Substitutions in a minibinder against ribosomal protein L7/L12

Target, from Streptococcus 50S ribosomal protein L7/L12: MLDIRIETIDTKSMTYKILRKYSALPFSQLKLRIENHDPVMVVDDLKLDELRRVRELIYELSGIGTEVTIKDSTGIITLGVLHNIISSYEGIMADIEELDALIFDEED

Starting minibinder, 74 residues: SPYEKVTFRQALQALNQLALMLRKLAKKNGLAREAKEIFLALLEAYAVLTPGEVKQAVDQAGAEFERMVREKNN

Predicted complex (target, then binder):
């Protein structure tokens, strides 16, 4: 599992607006988690779609000056590490596509 | 156990290395269908297994595919 925590909030109302795009949590729960330094979002780091969503959230928050901490089972990771994880999954998908092309050629 | 302390990133690295090996050997040996079947089964298992279980499954799949290559070349 991979979790996202809010470290500092520069633009409070915009931070909540962005979080509400990605989280189903009520406003009061988001506020409580931010105040307690609890995760505002937890995703399955085995699922490419969920990791891509987290990357988009972090990109939007960074754009308004809101800082986040990303943690996985190994500890705190950077956005660059998250990008590399996503790129690894995308590379795997590309390798599967190449196997499909080889199968098509072998059958013909 | 070599699988007890496997991290998520180590399991993902192992999966990427297997994908490359499968693609290369499958192309040279005409085993692309077999390679795809093995790799898709691993991806399905990857969604529900721990990092250590994934690494173990990757090692087993690699050994199985290498046996297929040897058998085809006999």
């Amino acid at each position: 599992m991979l979790d996202i925590r809010i470290e500092t909030i520069d633009t409070k109302s915009m931070t909540y607006k962005i979080l509400r795009k990605y989280s189903a949590l009520p406003f009061s729960q988001l506020k409580l988690r931010i105040e307690n330094h609890d995760p505002v979002m937890v995703v399955d780091d085995l699922k490419l779609d969920e990791l891509r969503r987290v990357r988009e959230l972090i990109y939007e928050l960074s754009g308004i000056g809101t800082e986040v901490t990303i943690k996985d089972s190994t500890g705190i990771i950077t956005l660059g590490v998250l990008h590399n994880i996503i790129s690894s999954y995308e590379g795997i998908m590309a390798d599967i596509e190449e196997l499909d092309a080889l199968i098509f050629d072998e059958e013909d | 156990s070599p699988y007890e302390k496997v991290t998520f990133r180590q399991a993902l690295q192992a999966l990427n290395q297997l994908a490359l090996m499968l693609r290369k050997l499958a192309k040279k040996n005409g085993l692309a269908r077999e390679a795809k079947e093995i790799f898709l089964a691993l991806l399905e298992a990857y969604a529900v297994l721990t990092p250590g279980e994934v690494k173990q499954a990757v090692d087993q799949a690699g050994a199985e595919f290498e046996r297929m290559v040897r058998e085809k070349n006999n």

The site is mostly a helical stretch of the target, from Val81 to Glu106, where hydrophobic residues such as Ile85, Ile92 and Leu99 lie among the acidic Asp95, Glu98 and Asp100. Target loop residues, including Asp45 and Leu46, adjoin it. The binder meets this surface with two helices. All complexes here are computer models, and all outcomes are predicted from them rather than measured. Each round makes substitutions in the binder, starting from the best design so far and compared against it.

1. Q: What does A19K+R23D do in helix 1? A: The variant ranks far lower and is dropped. Binder Ala19 originally rests against target Asp95, with which Arg23 forms a salt bridge. The variant has no reliable modeled placement. Aspartate may repel the acidic patch and lysine may crowd it, but their effects cannot be separated.

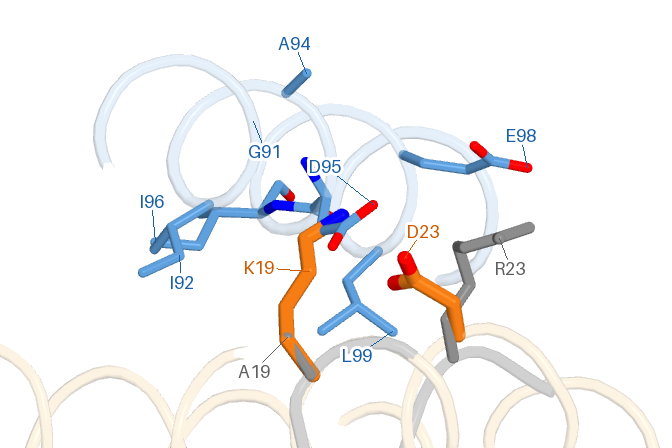
A19K+R23D laid onto the earlier design's pose near target Asp95 and Glu98, with old side chains gray, new ones orange and target residues blue. In every panel, a dashed line is a polar contact in that particular model; the text counts only contacts that most of the models share.

2. Q: How does A32N fare in helix 2? A: Predicted binding is much weaker, so alanine stays. Binder Ala32 sits against target Leu102 and Ile103. The variant's position is uncertain, but a larger, polar amide probably fits poorly beside these hydrocarbon side chains.

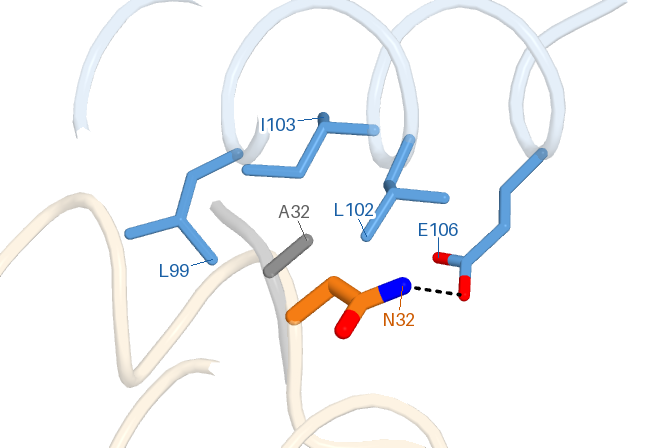
A32N with target Leu99, Leu102, Ile103 and Glu106.

3. Q: What follows from L12I in helix 1? A: It ranks lower and is set aside. Binder Leu12 nestles among target Ile85, Ser88 and Tyr89, while isoleucine yields no dependable model. Branching nearer the backbone may suit both this surface and the helix less well.

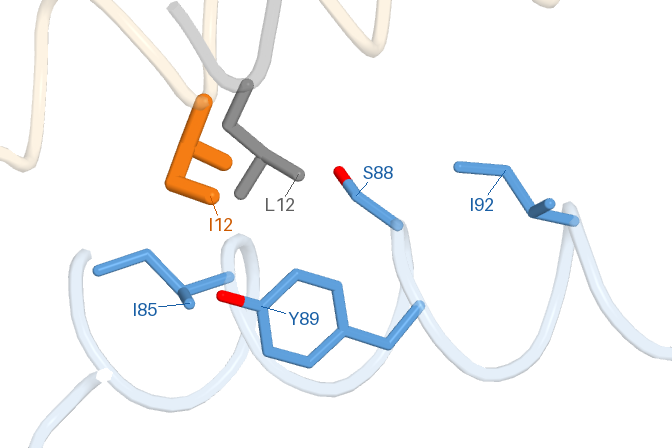
L12I among target Ile85, Ser88, Tyr89 and Ile92.

4. Q: What about L20R in helix 1? A: This design is predicted to bind more tightly, and L20R is carried forward. Binder Leu20 only grazes target Asp95, whereas Arg20 makes a backbone hydrogen bond with it. A positive charge plausibly suits this acidic neighborhood. Elsewhere, binder Asn16 gains a hydrogen bond to the backbone of target Ser88, and binder Ala32 loses touch with target Ile103.

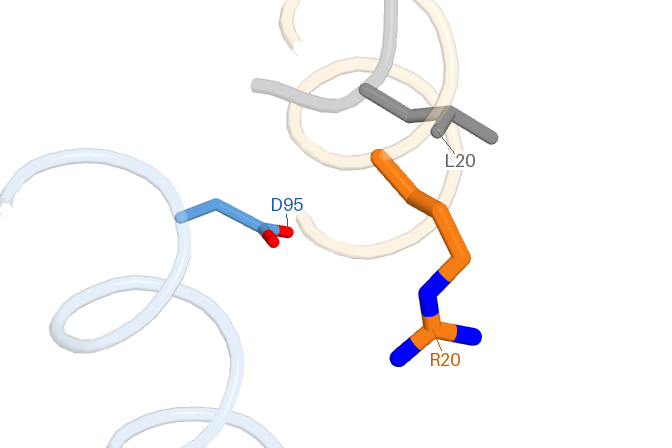
L20R beside target Asp95.

5. Q: How does A32V compare in helix 2? A: It ranks far lower and is discarded. Binder Ala32 touches target Leu102, and the valine variant cannot be placed reliably. Since polar and hydrophobic replacements both fare badly, the likely constraint is space, or alanine's preference for helices.

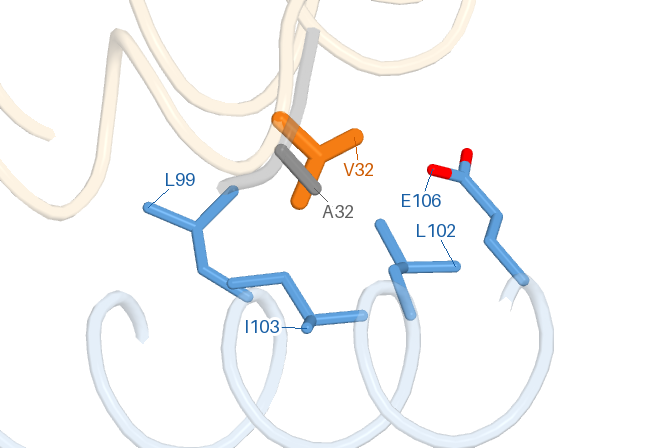
A32V near target Leu102 and Ile103.

6. Q: What happens with F39I in helix 2? A: The variant ranks higher and becomes the best design so far. Binder Phe39 contacts target Ile92 and Ile96, and Ile39 keeps only Ile96. Binder Ala19 now reaches target Ile92 and binder Lys36 reaches target Ile96, although binder Asn16 and Tyr46 lose their hydrogen bonds. The smaller side chain may let the helices settle more snugly.

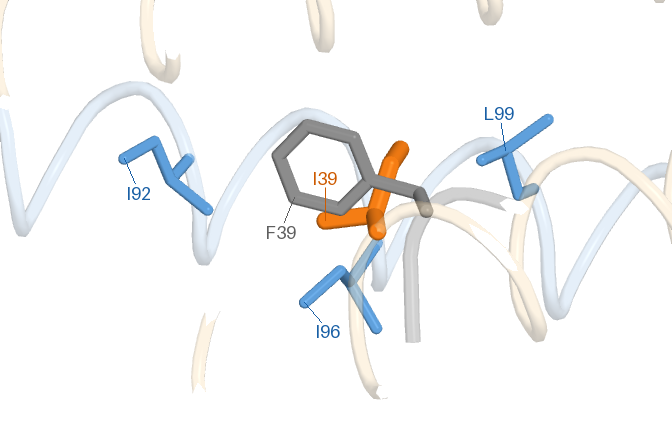
F39I facing target Ile92, Ile96 and Leu99.

7. Q: What does L12F+A35V do, with a substitution in each helix? A: The pair is predicted to bind much more weakly and is not kept. Binder residue 12 trades target Ser88 for Ile92, while Val35 meets target Leu99 as alanine does. Binder Ala19 separates from target Ile92 and Asp95, suggesting that added bulk disturbs the fit. This round alone cannot divide the blame.

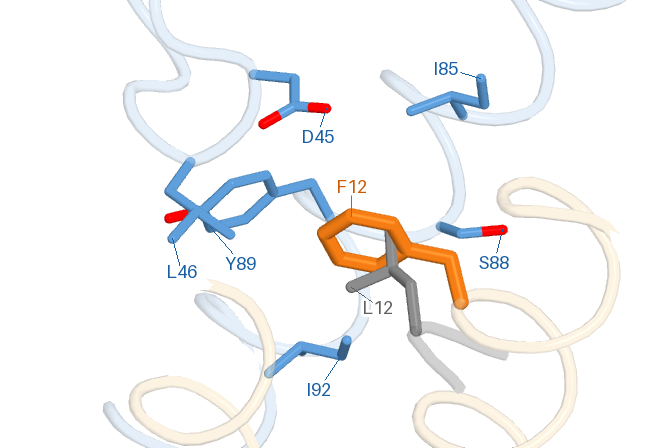
L12F, from the paired substitution, with target Ile85, Ser88, Tyr89 and Ile92.

8. Q: Where does R33K in helix 2 rank? A: About level, so arginine remains. Binder Lys33 preserves the contact with target Ile103 but lacks arginine's salt bridge to target Glu107. That peripheral charge pair appears to contribute little.

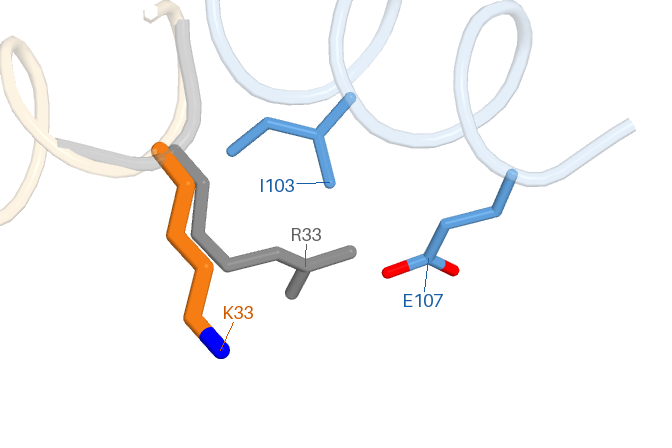
R33K beside target Ile103 and Glu107.

9. Q: What does L12F do alone? A: It ranks lower, and leucine stays. Binder Phe12 contacts target Ile92 in place of Ile85, and binder Tyr46 parts from target Tyr89. The ring probably fits less well than leucine. The steeper fall in round 7 suggests that A35V adds a cost, at least alongside Phe12.

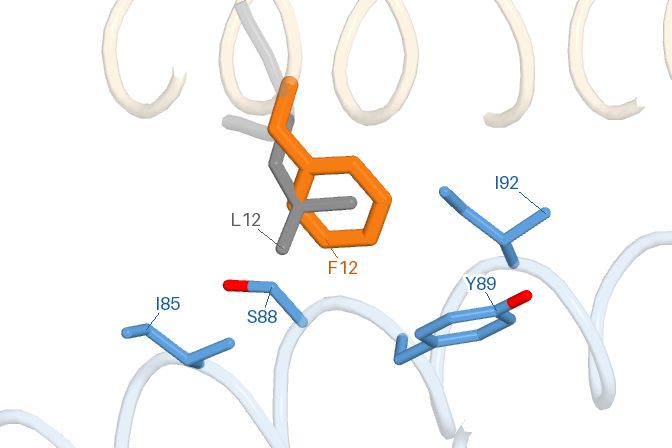
L12F among target Ile85, Ser88, Tyr89 and Ile92.

10. Q: How does A19Y fare in helix 1? A: Much weaker binding is predicted, and it is dropped. Binder Ala19 lies against target Ile92 and Asp95, in the middle of the interface. No trustworthy arrangement emerges with tyrosine, whose ring probably cannot fit where a methyl group does.

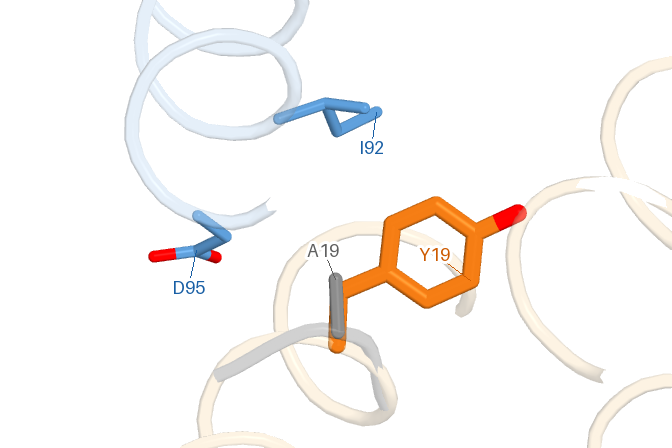
A19Y opposite target Ile92 and Asp95.

11. Q: What comes of A26F in helix 1? A: The design ranks far lower, so alanine is retained. Binder Ala26 lightly brushes target Leu99 and Leu102, while Phe26 brushes only Leu99. Binder Ala19 also loses target Ile92. The ring adds no firm packing and may disturb the seating of the helix.

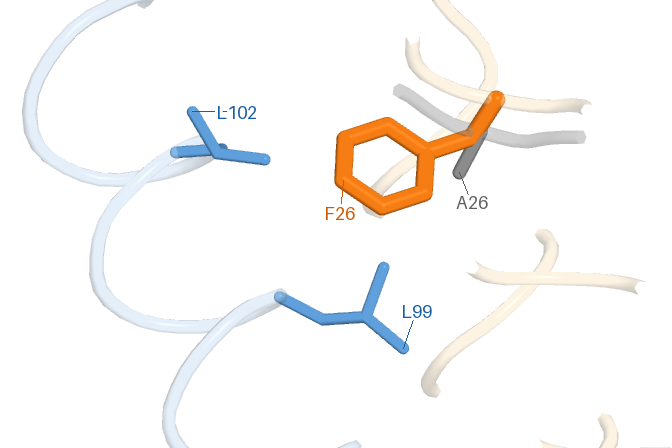
A26F near target Leu99 and Leu102.

12. Q: And L22Y in helix 1? A: It is predicted to bind more weakly and is left out. Neither side chain touches the target consistently, so direct contacts do not explain the result. Binder Lys27 loses a salt bridge to target Glu98 and binder Lys36 leaves target Ile96, perhaps through a shift in the binder's own packing.

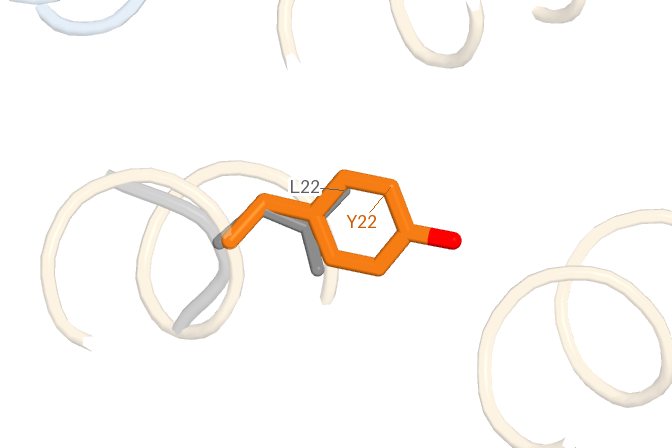
L22Y, with no target residue close enough to draw.

13. Q: What is the effect of A26R+A35V, spanning both helices? A: It ranks far lower, and neither substitution is kept. Binder Ala26 and Ala35 both lie by target Leu99, and the variant has no convincing bound arrangement. Crowding would agree with rounds 7 and 11, though neither substitution is isolated.

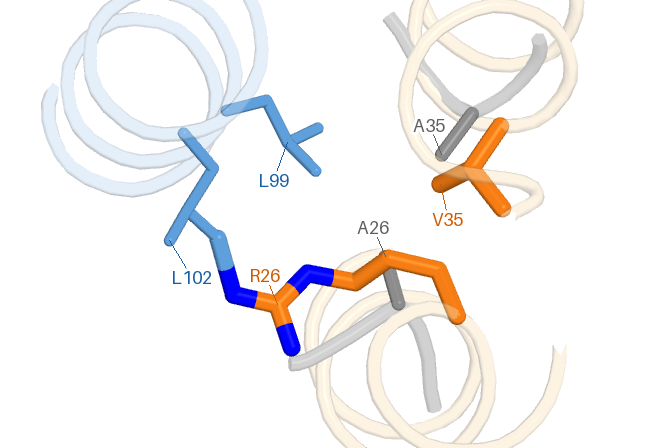
A26R+A35V around target Leu99 and Leu102.

14. Q: How does R9K compare in helix 1? A: Predicted binding is essentially unchanged, and the best design so far stands. Binder Arg9 hydrogen bonds to target Thr74 and leans on Val81 and Ile85. Lysine retains only the Val81 contact, so arginine's extra interactions seem to offer little net benefit.

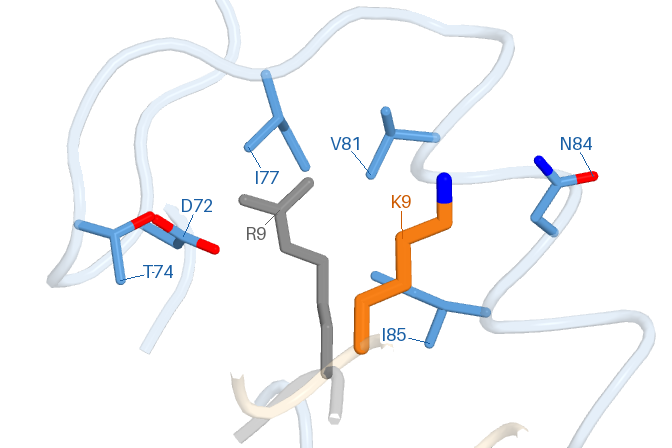
R9K with target Thr74, Val81 and Ile85.

15. Q: What happens with I39M in helix 2? A: It ranks about the same, so isoleucine stays. Either side chain rests on target Ile96, with a mix of gains and losses elsewhere. This binder position seems to accept medium-sized hydrophobic residues of different shapes.

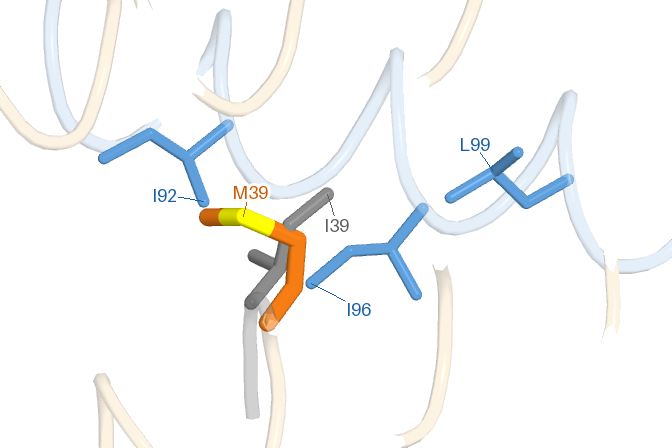
I39M facing target Ile92, Ile96 and Leu99.

16. Q: What does R9A+Y46L do, in helices 1 and 2 respectively? A: Tighter binding is predicted, and both are carried forward. Binder Ala9 keeps only target Ile85, and binder residue 46 now merely skims target Leu46 and Tyr89. Meanwhile binder Phe8 gains target Asp45 and Ile85, and binder Leu12 gains target Ile92. Smaller side chains may let these neighbors pack better, but neither substitution can take the credit alone.

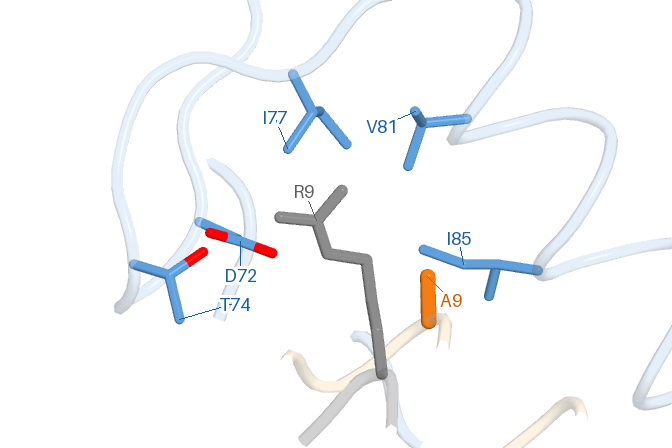
R9A near target Thr74, Val81 and Ile85.

17. Q: Where does R23K in helix 1 rank? A: Roughly even, and arginine remains. Binder Lys23 keeps the salt bridges to target Asp95 and Glu98 while losing contact with Leu99. Positive charge on a long side chain may matter more here than exact shape.

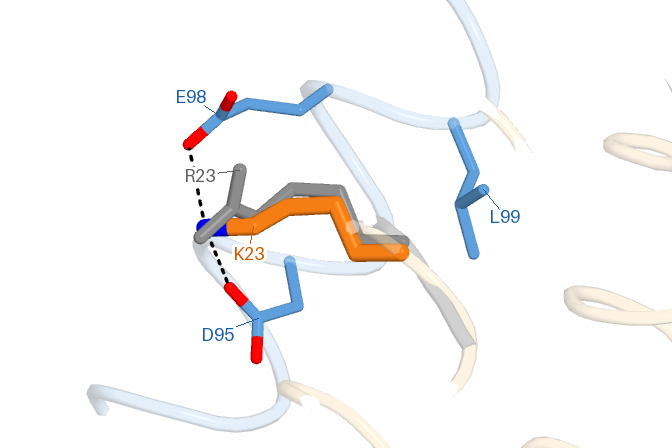
R23K beside target Asp95, Glu98 and Leu99.

The best design overall carries R9A+L20R+F39I+Y46L and ranks far higher than the start, with a confidently modeled interface.

Final sequence: SPYEKVTFAQALQALNQLARMLRKLAKKNGLAREAKEIILALLEALAVLTPGEVKQAVDQAGAEFERMVREKNN

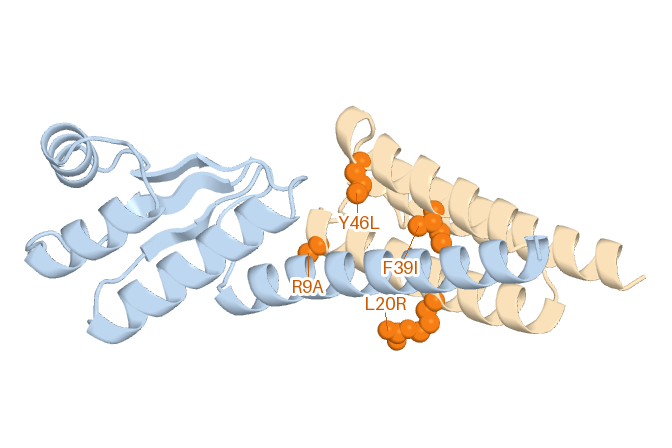
The whole final complex, with the target pale blue, the binder pale orange and side chains that differ from the start as orange spheres.

The predictions favor a binder that closely covers the target's hydrophobic stripe. Binder Leu12, preferred over isoleucine and phenylalanine, spans target Ile85 to Ile92, with binder Phe8 alongside and Leu15 and Leu43 also meeting target Ile92. Isoleucine or methionine suits binder position 39, opposite target Ile96. Binder Ala9 and Leu46 are favored as a pair.

Along the acidic flanks, the models favor positive charge: arginine at binder position 20 and arginine or lysine at 23, near target Asp95 and Glu98. Binder Lys36 pairs with target Asp100, though it is never varied, and binder position 33 accepts arginine or lysine against target Ile103.

The predictions argue against tyrosine at binder position 22 and, above all, against enlarging binder Ala19, Ala26 or Ala32, where the target appears to leave little room. Valine at binder position 35 and aspartate at 23 also look unfavorable, though that evidence comes only from paired substitutions.